The target was a CopG family ribbon-helix-helix protein from an unclassified Okeania.

Target sequence: MVISTTATAQKPKKNHILSIRLYKDDKKRIFELAKHYRISASEFLIRAALNKPLPNSPLITPEVKQAIEELTIETYKIMASAKELLSADATNSLLSELQDLAHKLNKLGCYLYGENGFSN

Starting binder sequence: DIEFLNTLIDFADERIPIAKANVDAARSFLENNPGASQLERKLYEGLKIIHAKLIEIRSLALKPRARAQ

Here is the predicted structure of the unmutated complex.
Amino acid sequence: MVISTTATAQKPKKNHILSIRLYKDDKKRIFELAKHYRISASEFLIRAALNKPLPNSPLITPEVKQAIEELTIETYKIMASAKELLSADATNSLLSELQDLAHKLNKLGCYLYGENGFSN
Amino acid sequence: DIEFLNTLIDFADERIPIAKANVDAARSFLENNPGASQLERKLYEGLKIIHAKLIEIRSLALKPRARAQ
């Protein structure tokens, strides 16, 4: 699929060809970045050079989403365990702190999964 | 969205010290109460997990932001 050419383009959609020479490491990095944003290397370079927004930015990666979900689950598990120790008021400040953490995590989750309530 | 990642990093920066304080307090409690129940020990282990996850989230949020710059 390599089209690195200075030949006159007869392509109907894009009539102009730009040929560039890249160091091996730079080419590798550019392709990795393009893959990260799920676009072609050509489109990535064009958008970056023209200061255009990158499409469907994967800045909020699945790894980030999963980590937030796992923290949310763990927080609720620990809150349940803390509630089982209801015999001591010493756990009340911990439970309150965990509830605040869970509340903030729920807000992040609503943002991530667009619980309809943001715009429809 | 860069703004969300910034919010996430700020969230982690706020909560990591709190989580560490909770871990430290639970450790001190267990050190002073050798007969503590298994449930209290589970709380300590869970608090350590929460602290570690916050650090992980911060690291994961910084990674895409640094690459975008």
């Amino acid at each position: 699929m390599v089209i690195s050419t200075t030949a006159t383009a007869q392509k109907p959609k894009k009539n102009h060809i730009l040929s560039i020479r890249l160091y091996k490491d730079d080419k590798k990095r550019i392709f990795e970045l393009a893959k990260h944003y799920r676009i072609s290397a050509s489109e990535f370079l064009i958008r970056a050079a023209l200061n255009k927004p990158l499409p469907n930015s994967p800045l909020i990666t699945p790894e980030v989403k999963q980590a937030i979900e796992e923290l949310t689950i763990e927080t609720y598990k620990i809150m349940a365990s803390a509630k089982e120790l209801l015999s001591a008021d010493a756990t009340n400040s911990l439970l309150s702190e965990l509830q605040d953490l869970a509340h903030k995590l729920n807000k992040l989750g609503c943002y991530l999964y667009g619980e309809n309530g943001f715009s429809n | 969205d860069i703004e969300f990642l910034n919010t996430l990093i700020d969230f982690a920066d706020e909560r990591i010290p709190i989580a560490k304080a909770n871990v430290d307090a639970a450790r001190s409690f267990l050190e002073n109460n050798p007969g503590a129940s298994q449930l209290e020990r589970k709380l300590y282990e869970g608090l350590k997990i929460i602290h570690a996850k916050l650090i992980e989230i911060r690291s994961l949020a910084l990674k895409p932001r640094a690459r975008a710059q």

All structures and outcomes here were computed, so better and worse refer to predictions about the interface and not to measured affinities.

The first variant, K53E/L54N, ranked far worse than the starting design. Binder K53 had formed a salt bridge with target E70, and both replaced residues had rested against target L71. The variant could not be placed reliably on the target. An acid facing an acid and a polar amide facing a leucine were both plausible causes, but their effects could not be separated.

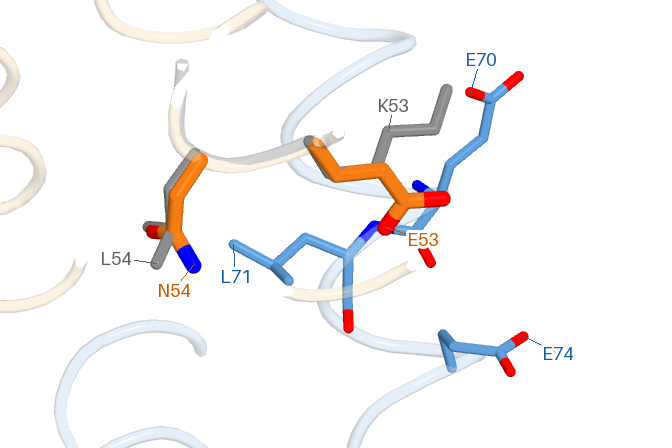
K53E/L54N near target E70, L71 and E74, with old side chains gray, new ones orange and target residues blue. Throughout, dashed lines are the polar contacts of just the one model drawn; the discussion ignores those that don't recur across predictions.

Predicted affinity decreased with I18F/S37G/I50L/A68F. Binder L50 kept the isoleucine's contacts with target L71 and I78 and added L101, while binder F18 leaned more fully on target E97. Neither G37 nor F68 of the binder engaged the target. Binder R15 lost its hydrogen bond to the target E97 backbone, which may have mattered, but the contacts gave no clear explanation.

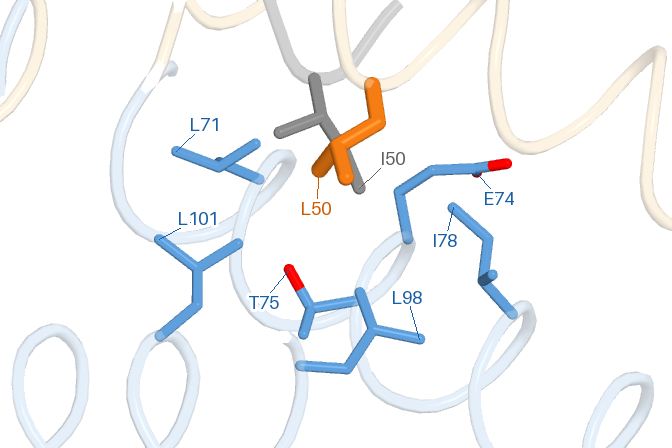
I50L among target L71, I78, L98 and L101.

D1R/R15F/L54W/R67H was predicted to bind much more weakly, and no dependable complex emerged. It removed the aspartate that hydrogen-bonded to target Y111 and the arginine that paired with target D100. Tryptophan may also have been too bulky for the place binder L54 occupied against target L71.

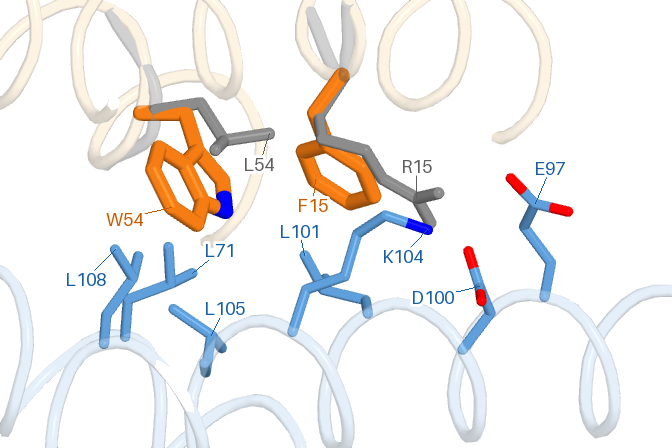
R15F/L54W laid onto the earlier pose, near target L71, D100, L101 and K104.

The combination F11M/R15L/L60I/A61W was predicted to be very harmful. In the incumbent, still the starting design, binder F11 lay across target L101, K104, L105 and L108, and binder L60 met target E63 and V64. Binder A61 only grazed target V64, so a tryptophan there might have crowded the helices, though the variant's placement was too uncertain to tell.

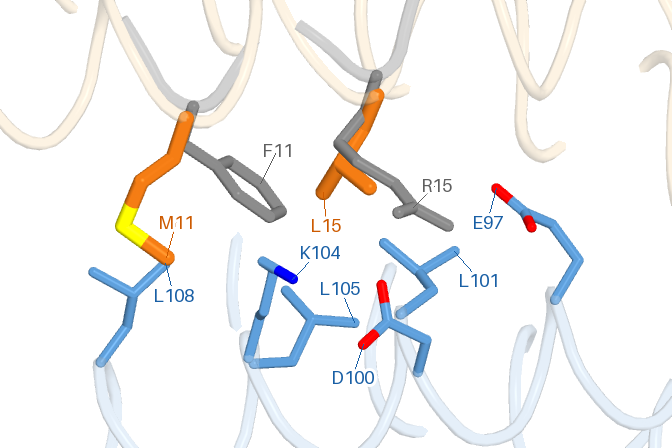
F11M/R15L superimposed on the earlier pose, with target L101, K104, L105 and L108.

F11V/I18M left predicted affinity essentially unchanged, and the incumbent stayed. The small valine touched target K104 but no longer reached the surrounding leucines. Meanwhile binder M18 settled against target E97, and binder R15 against target D100. Either the aromatic ring mattered less than its contacts suggested, or the added packing made up for it.

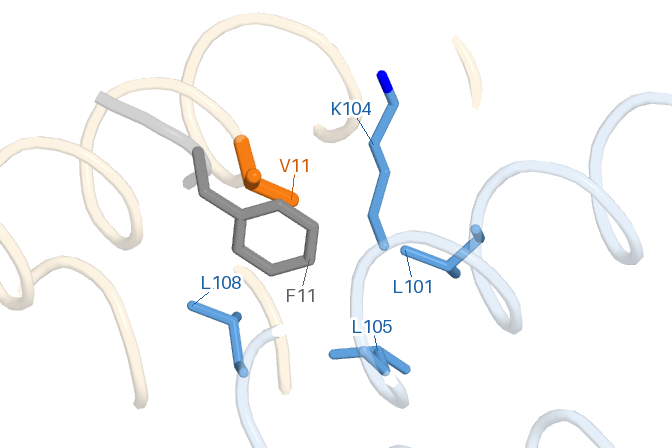
F11V opposite target L101, K104, L105 and L108.

With R15Q/A21G/L43I/A68G, predicted affinity increased. Binder Q15 kept contact with target L101 and gave up the arginine's polar bonds, but it also removed a positive charge from beside target K104. Binder residue 43 shifted from target I78 to S81, A82 and L85, and binder I50 gained target E74. Neither glycine made a steady contact. Less repulsion or a better fit of the branched isoleucine could have accounted for the gain. All four replacements passed into the new incumbent.

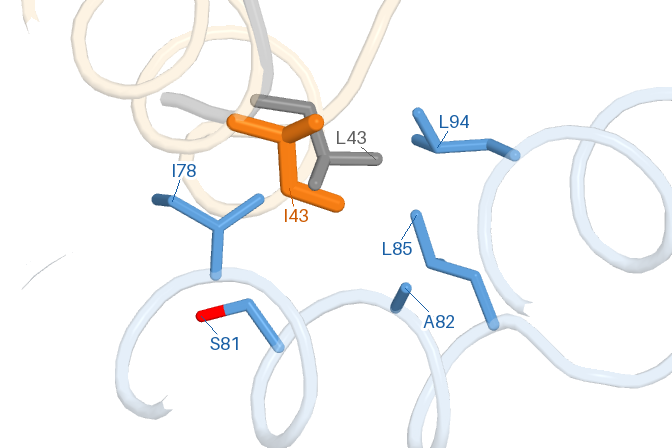
L43I beside target I78, S81, A82 and L85.

Q15Y/I43H/L60Y/P64L was predicted to diminish binding sharply, leaving no trustworthy bound arrangement. Histidine brought a polar ring to the largely nonpolar site at target A82 and L85. The tyrosines added bulk where smaller residues had met target L101 and V64, and the proline against target L59 was gone. Any of these could have contributed.

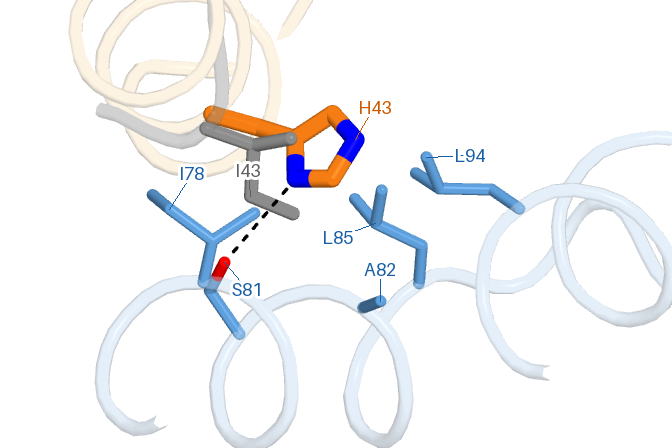
I43H with target I78, S81, A82, L85 and L94.

D1M/Q15D/G46E/P64N was predicted to boost binding and became the incumbent. Binder D15 still touched target L101 and now formed a salt bridge with K104, complementing a charge that the original arginine had opposed. Binder N64 retained the proline's contact with target L59 and added hydrogen bonds to that residue's backbone and to target T61, which a proline side chain cannot make. Binder M1 reached target H36 and Y37, while binder E46 lay against target I78 and hydrogen-bonded to S81. Each replacement made new contacts, so none could be credited alone.

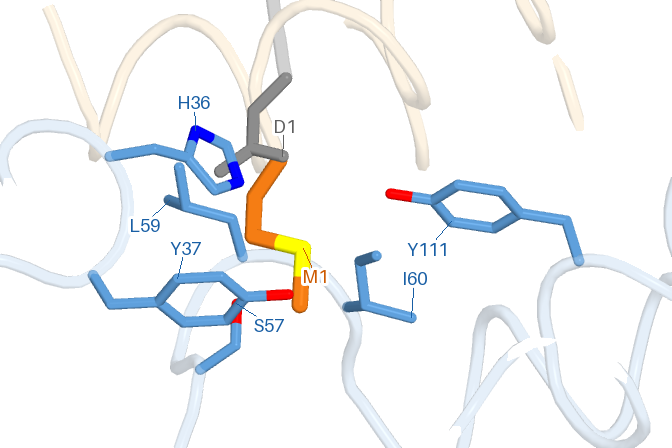
D1M near target H36, Y37, S57 and I60.

A large decrease in predicted affinity followed E3I/L8I/E46K/K53S. Binder S53 still touched target L71 but could not form the salt bridge with E70, and binder K46 lacked the hydrogen bond to target S81. The new isoleucines at positions 3 and 8 picked up target E32 and L112, respectively, yet binder F4 came away from target I60 and I68. The losses apparently outweighed the new packing.

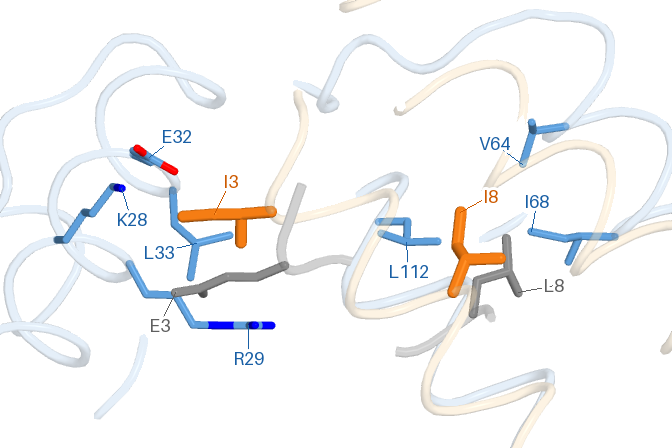
L8I/E3I with target R29, E32, I68 and L112.

F4R/L39F/I49V/N64R ranked far below the incumbent and gave no reliable model of the complex. Binder F4 had sat in a hydrophobic cluster of target I60, I68, L108, Y111 and L112, where burying an arginine would probably be costly. The variant also removed the asparagine bonded to the target loop and altered the residues facing target L85 and E74, so the blame could have been shared.

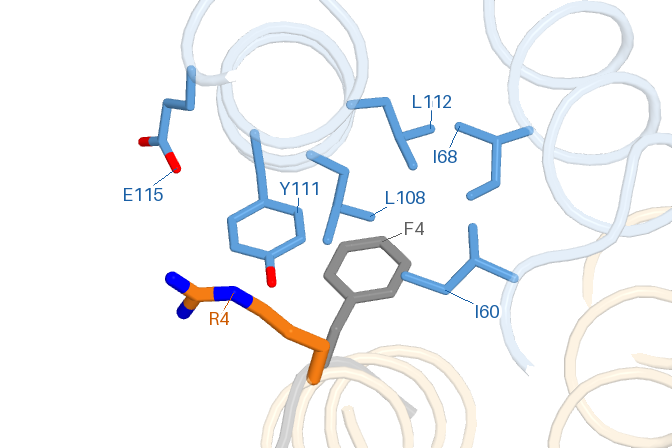
F4R laid onto the earlier pose, among target I60, I68, L108, Y111 and L112.

For F11Y/E40D/E46I/K53I, the prediction was much weaker binding, with the binder's position unresolved. The isoleucines could not reproduce the hydrogen bond to target S81 or the salt bridge with target E70. Tyrosine added a hydroxyl to a ring surrounded mostly by target leucines, and E40D shortened a side chain that had reached target L85. Lost polar pairing was one plausible cause among several.

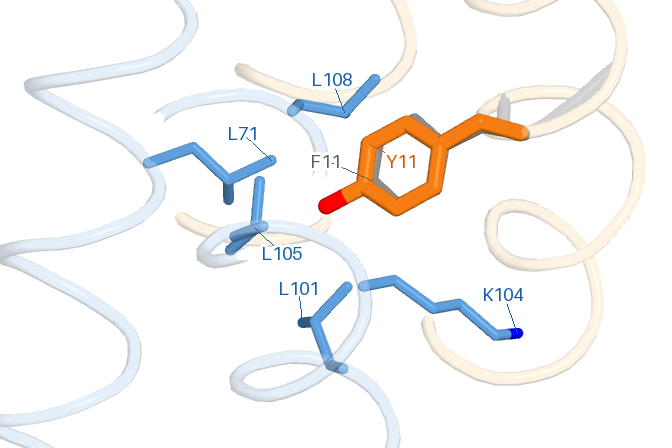
F11Y overlaid on the earlier pose, near target L71, L101, L105 and L108.

M1D/E46G, which restored two starting residues, was predicted to bind more tightly and was carried forward. Binder D1 lay against target L59 and I60 without reaching H36 or Y37, and binder G46 only brushed target E74 and I78. Lost contacts did not explain a gain, although a glutamate held against nonpolar target I78 may have paid a price for shedding water. Of the earlier D1M/Q15D/G46E/P64N set, only Q15D/P64N remained, so that pair was enough to improve the ranking.

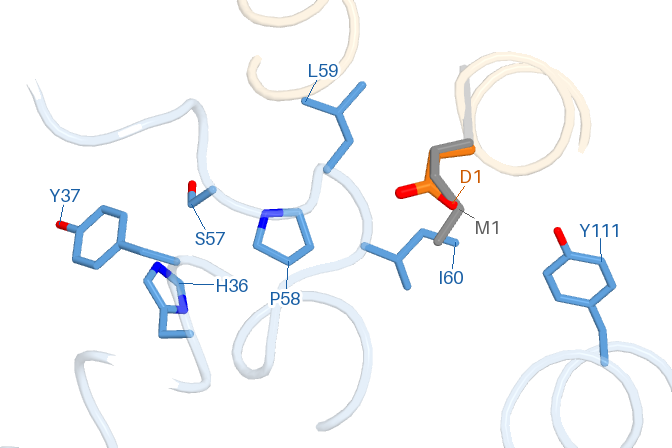
M1D beside target H36, Y37, L59 and I60.

A12S/D15R/N22S/K42E was predicted to be harmless but no improvement, and was not kept. Binder R15 again sat near the like charge of target K104, but formed salt bridges with target E97 and D100. Binder S22 lost the asparagine's hydrogen bond to target E97, and the other replacements had little or no contact. With acids and a lysine close together, this target patch seemed able to accommodate either charge.

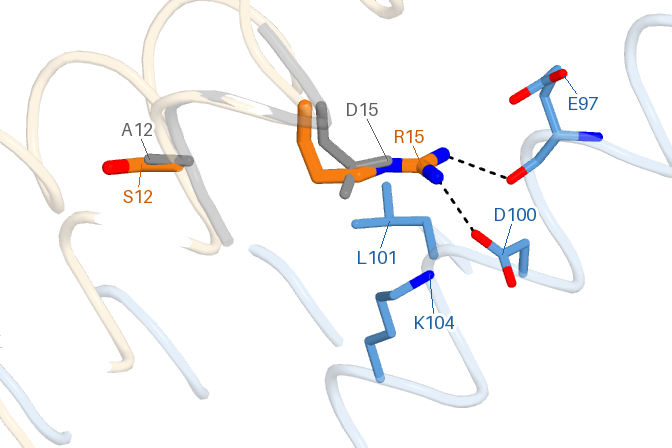
D15R/A12S with target E97, D100, L101 and K104.

Predicted affinity fell steeply with L8Q/E56R, even though binder R56 gained a salt bridge with target E63. Binder Q8 kept target I68 but lost L108, and binder F11 slipped off target L71, L101 and L105 toward K107. A polar amide in this hydrophobic seam probably disturbed the neighbouring packing by more than the new charge pair could repay.

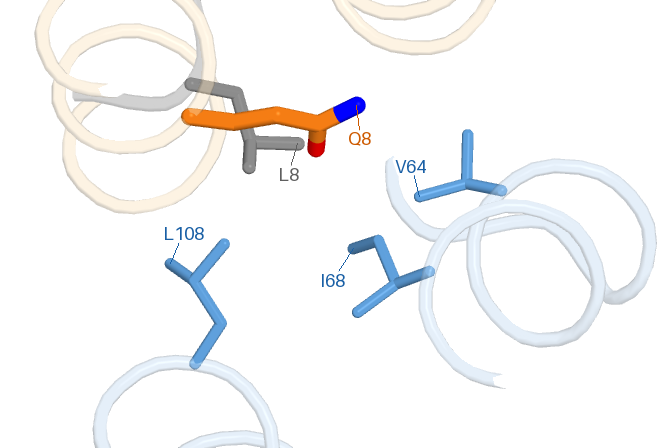
L8Q facing target V64, I68 and L108.

L8M/I57P ranked worse than the incumbent. Methionine preserved the leucine's contacts and added target V64, whereas proline kept only target A67, losing I68 and L71. Binder F11 also lost much of its leucine packing. Proline was the likelier culprit, since it offers a shorter reach and interrupts a helix's backbone hydrogen bonding, but it was not tested alone.

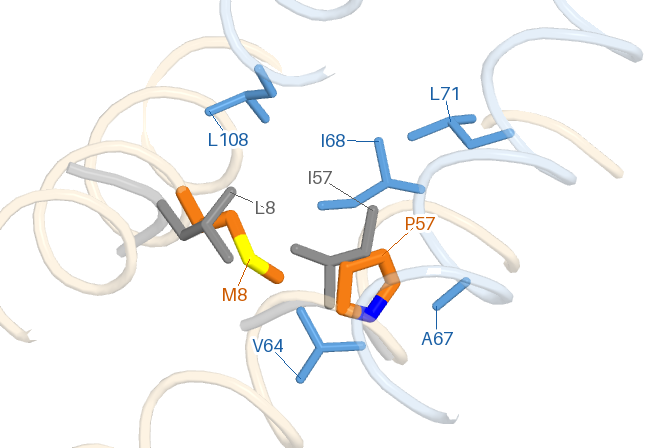
L8M/I57P near target V64, A67, I68, L71 and L108.

K53R/I57F/N64F/R67Q was predicted to diminish binding greatly, and the binder adopted a different pose. Binder R53 paired with target D100 instead of E70, and both phenylalanines lay near target L94. The hydrogen bonds from binder N64 and R67 to the target loop spanning S57 to T61 disappeared. Losing these directional bonds while adding bulky rings may have dislodged the helix.

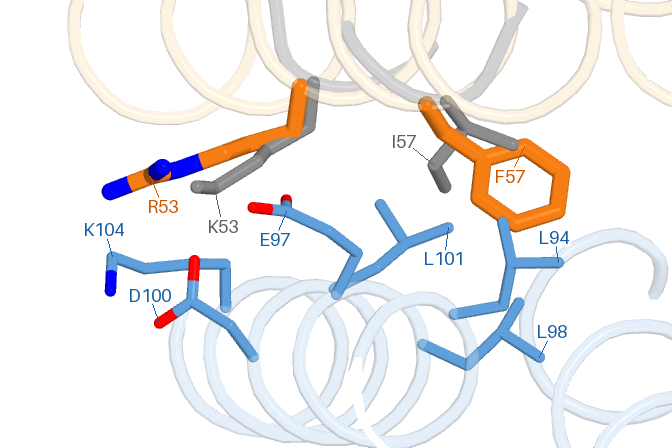
K53R/I57F near target L94, L98, D100 and K104, with the old binder laid onto the new pose.

The ranking held about level with L8I/I49Y, so the incumbent was retained. Binder I8 touched target I68 but not L108, and binder Y49 lay on target E74 as the isoleucine had. Nearby, binder F4 lost target I68 while binder L5 gained target I60. Position 8 evidently tolerated another aliphatic residue, which suggested that L8I had not been the main problem in E3I/L8I/E46K/K53S.

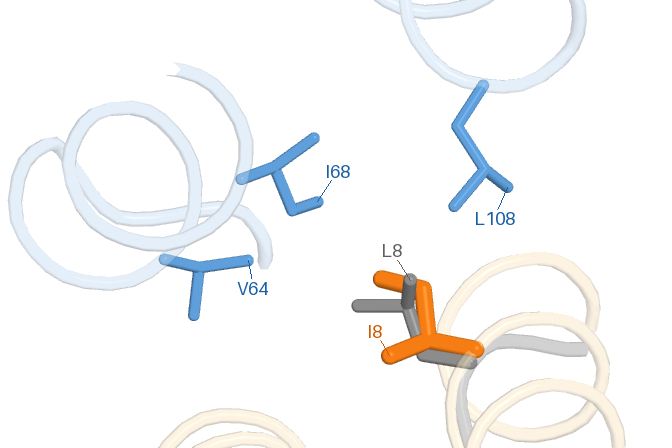
L8I with target V64, I68 and L108.

D15N/I57G/R67W/G68E was predicted to be harmful. Neutral binder N15 lost the salt bridge with target K104, and binder G57 had no side chain to offer target I68 and L71. Binder W67 exchanged the arginine's loop hydrogen bonds for contact with target L33 and H36, while binder E68 met target L59. These additions at the edge apparently did not compensate for the losses.

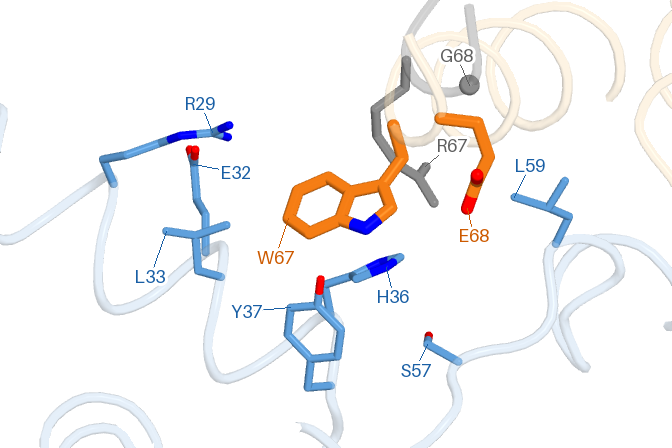
R67W/G68E near target L33, H36, S57 and L59.

D1F/L8Y/I43F/R67Y ranked much worse, and no bound geometry could be assigned with confidence. Aromatic rings may have overfilled the sites of binder L8, between target I68 and L108, and binder I43, against target I78, S81 and L85. The arginine that bonded to target S57 and P58 was also removed, so the cause remained open.

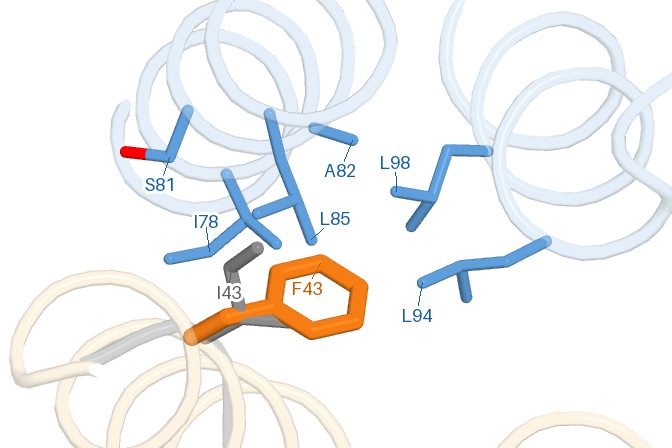
I43F placed on the earlier pose, among target I78, S81, A82 and L85.

The best design overall was the incumbent established by M1D/E46G. It differed from the start by R15D/A21G/L43I/P64N/A68G, ranked far better, and had a confidently predicted interface.

Final binder sequence: DIEFLNTLIDFADEDIPIAKGNVDAARSFLENNPGASQLERKIYEGLKIIHAKLIEIRSLALKNRARGQ

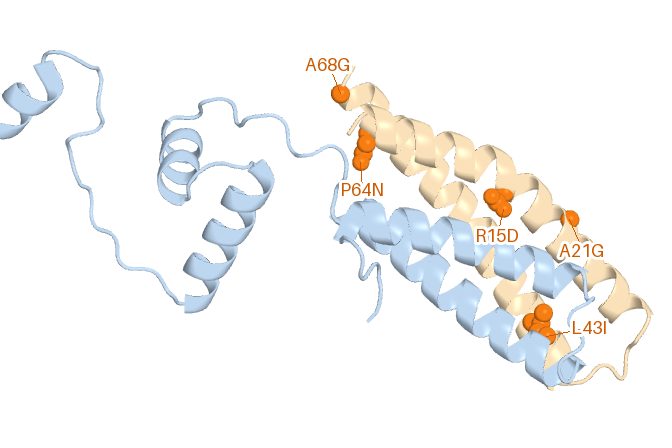
The whole final complex, with the target pale blue, the binder pale orange and side chains that differ from the start as orange spheres.

The predictions favored a two-helix binder with a continuous hydrophobic face. On its first helix, F4, L8 and F11 covered the target surface around I60, I68, L101 and L108. On its second, I43, I50, L54, I57 and L60 followed the target helix from L85 back to V64. Medium-sized aliphatic side chains suited most of these sites, with phenylalanine at binder positions 4 and 11, although valine at 11 was tolerated alongside I18M.

Around that face, the predictions favored matched polar partners: binder K53 for target E70, binder D15 for target K104, and binder N64 and R67 for hydrogen bonds to the target loop from S57 to T61. Binder position 15 could also take arginine in one combination, whereas every variant that replaced binder K53 ranked far worse.

Because replacements always came in groups, the things to avoid were inferences: polar or charged residues at binder positions 4, 8 and 54, large rings at 8, 43, 54, 57 and 60, and proline or glycine at 57. Extra contacts at the rim generally did not rescue predicted affinity once the central packing was disturbed.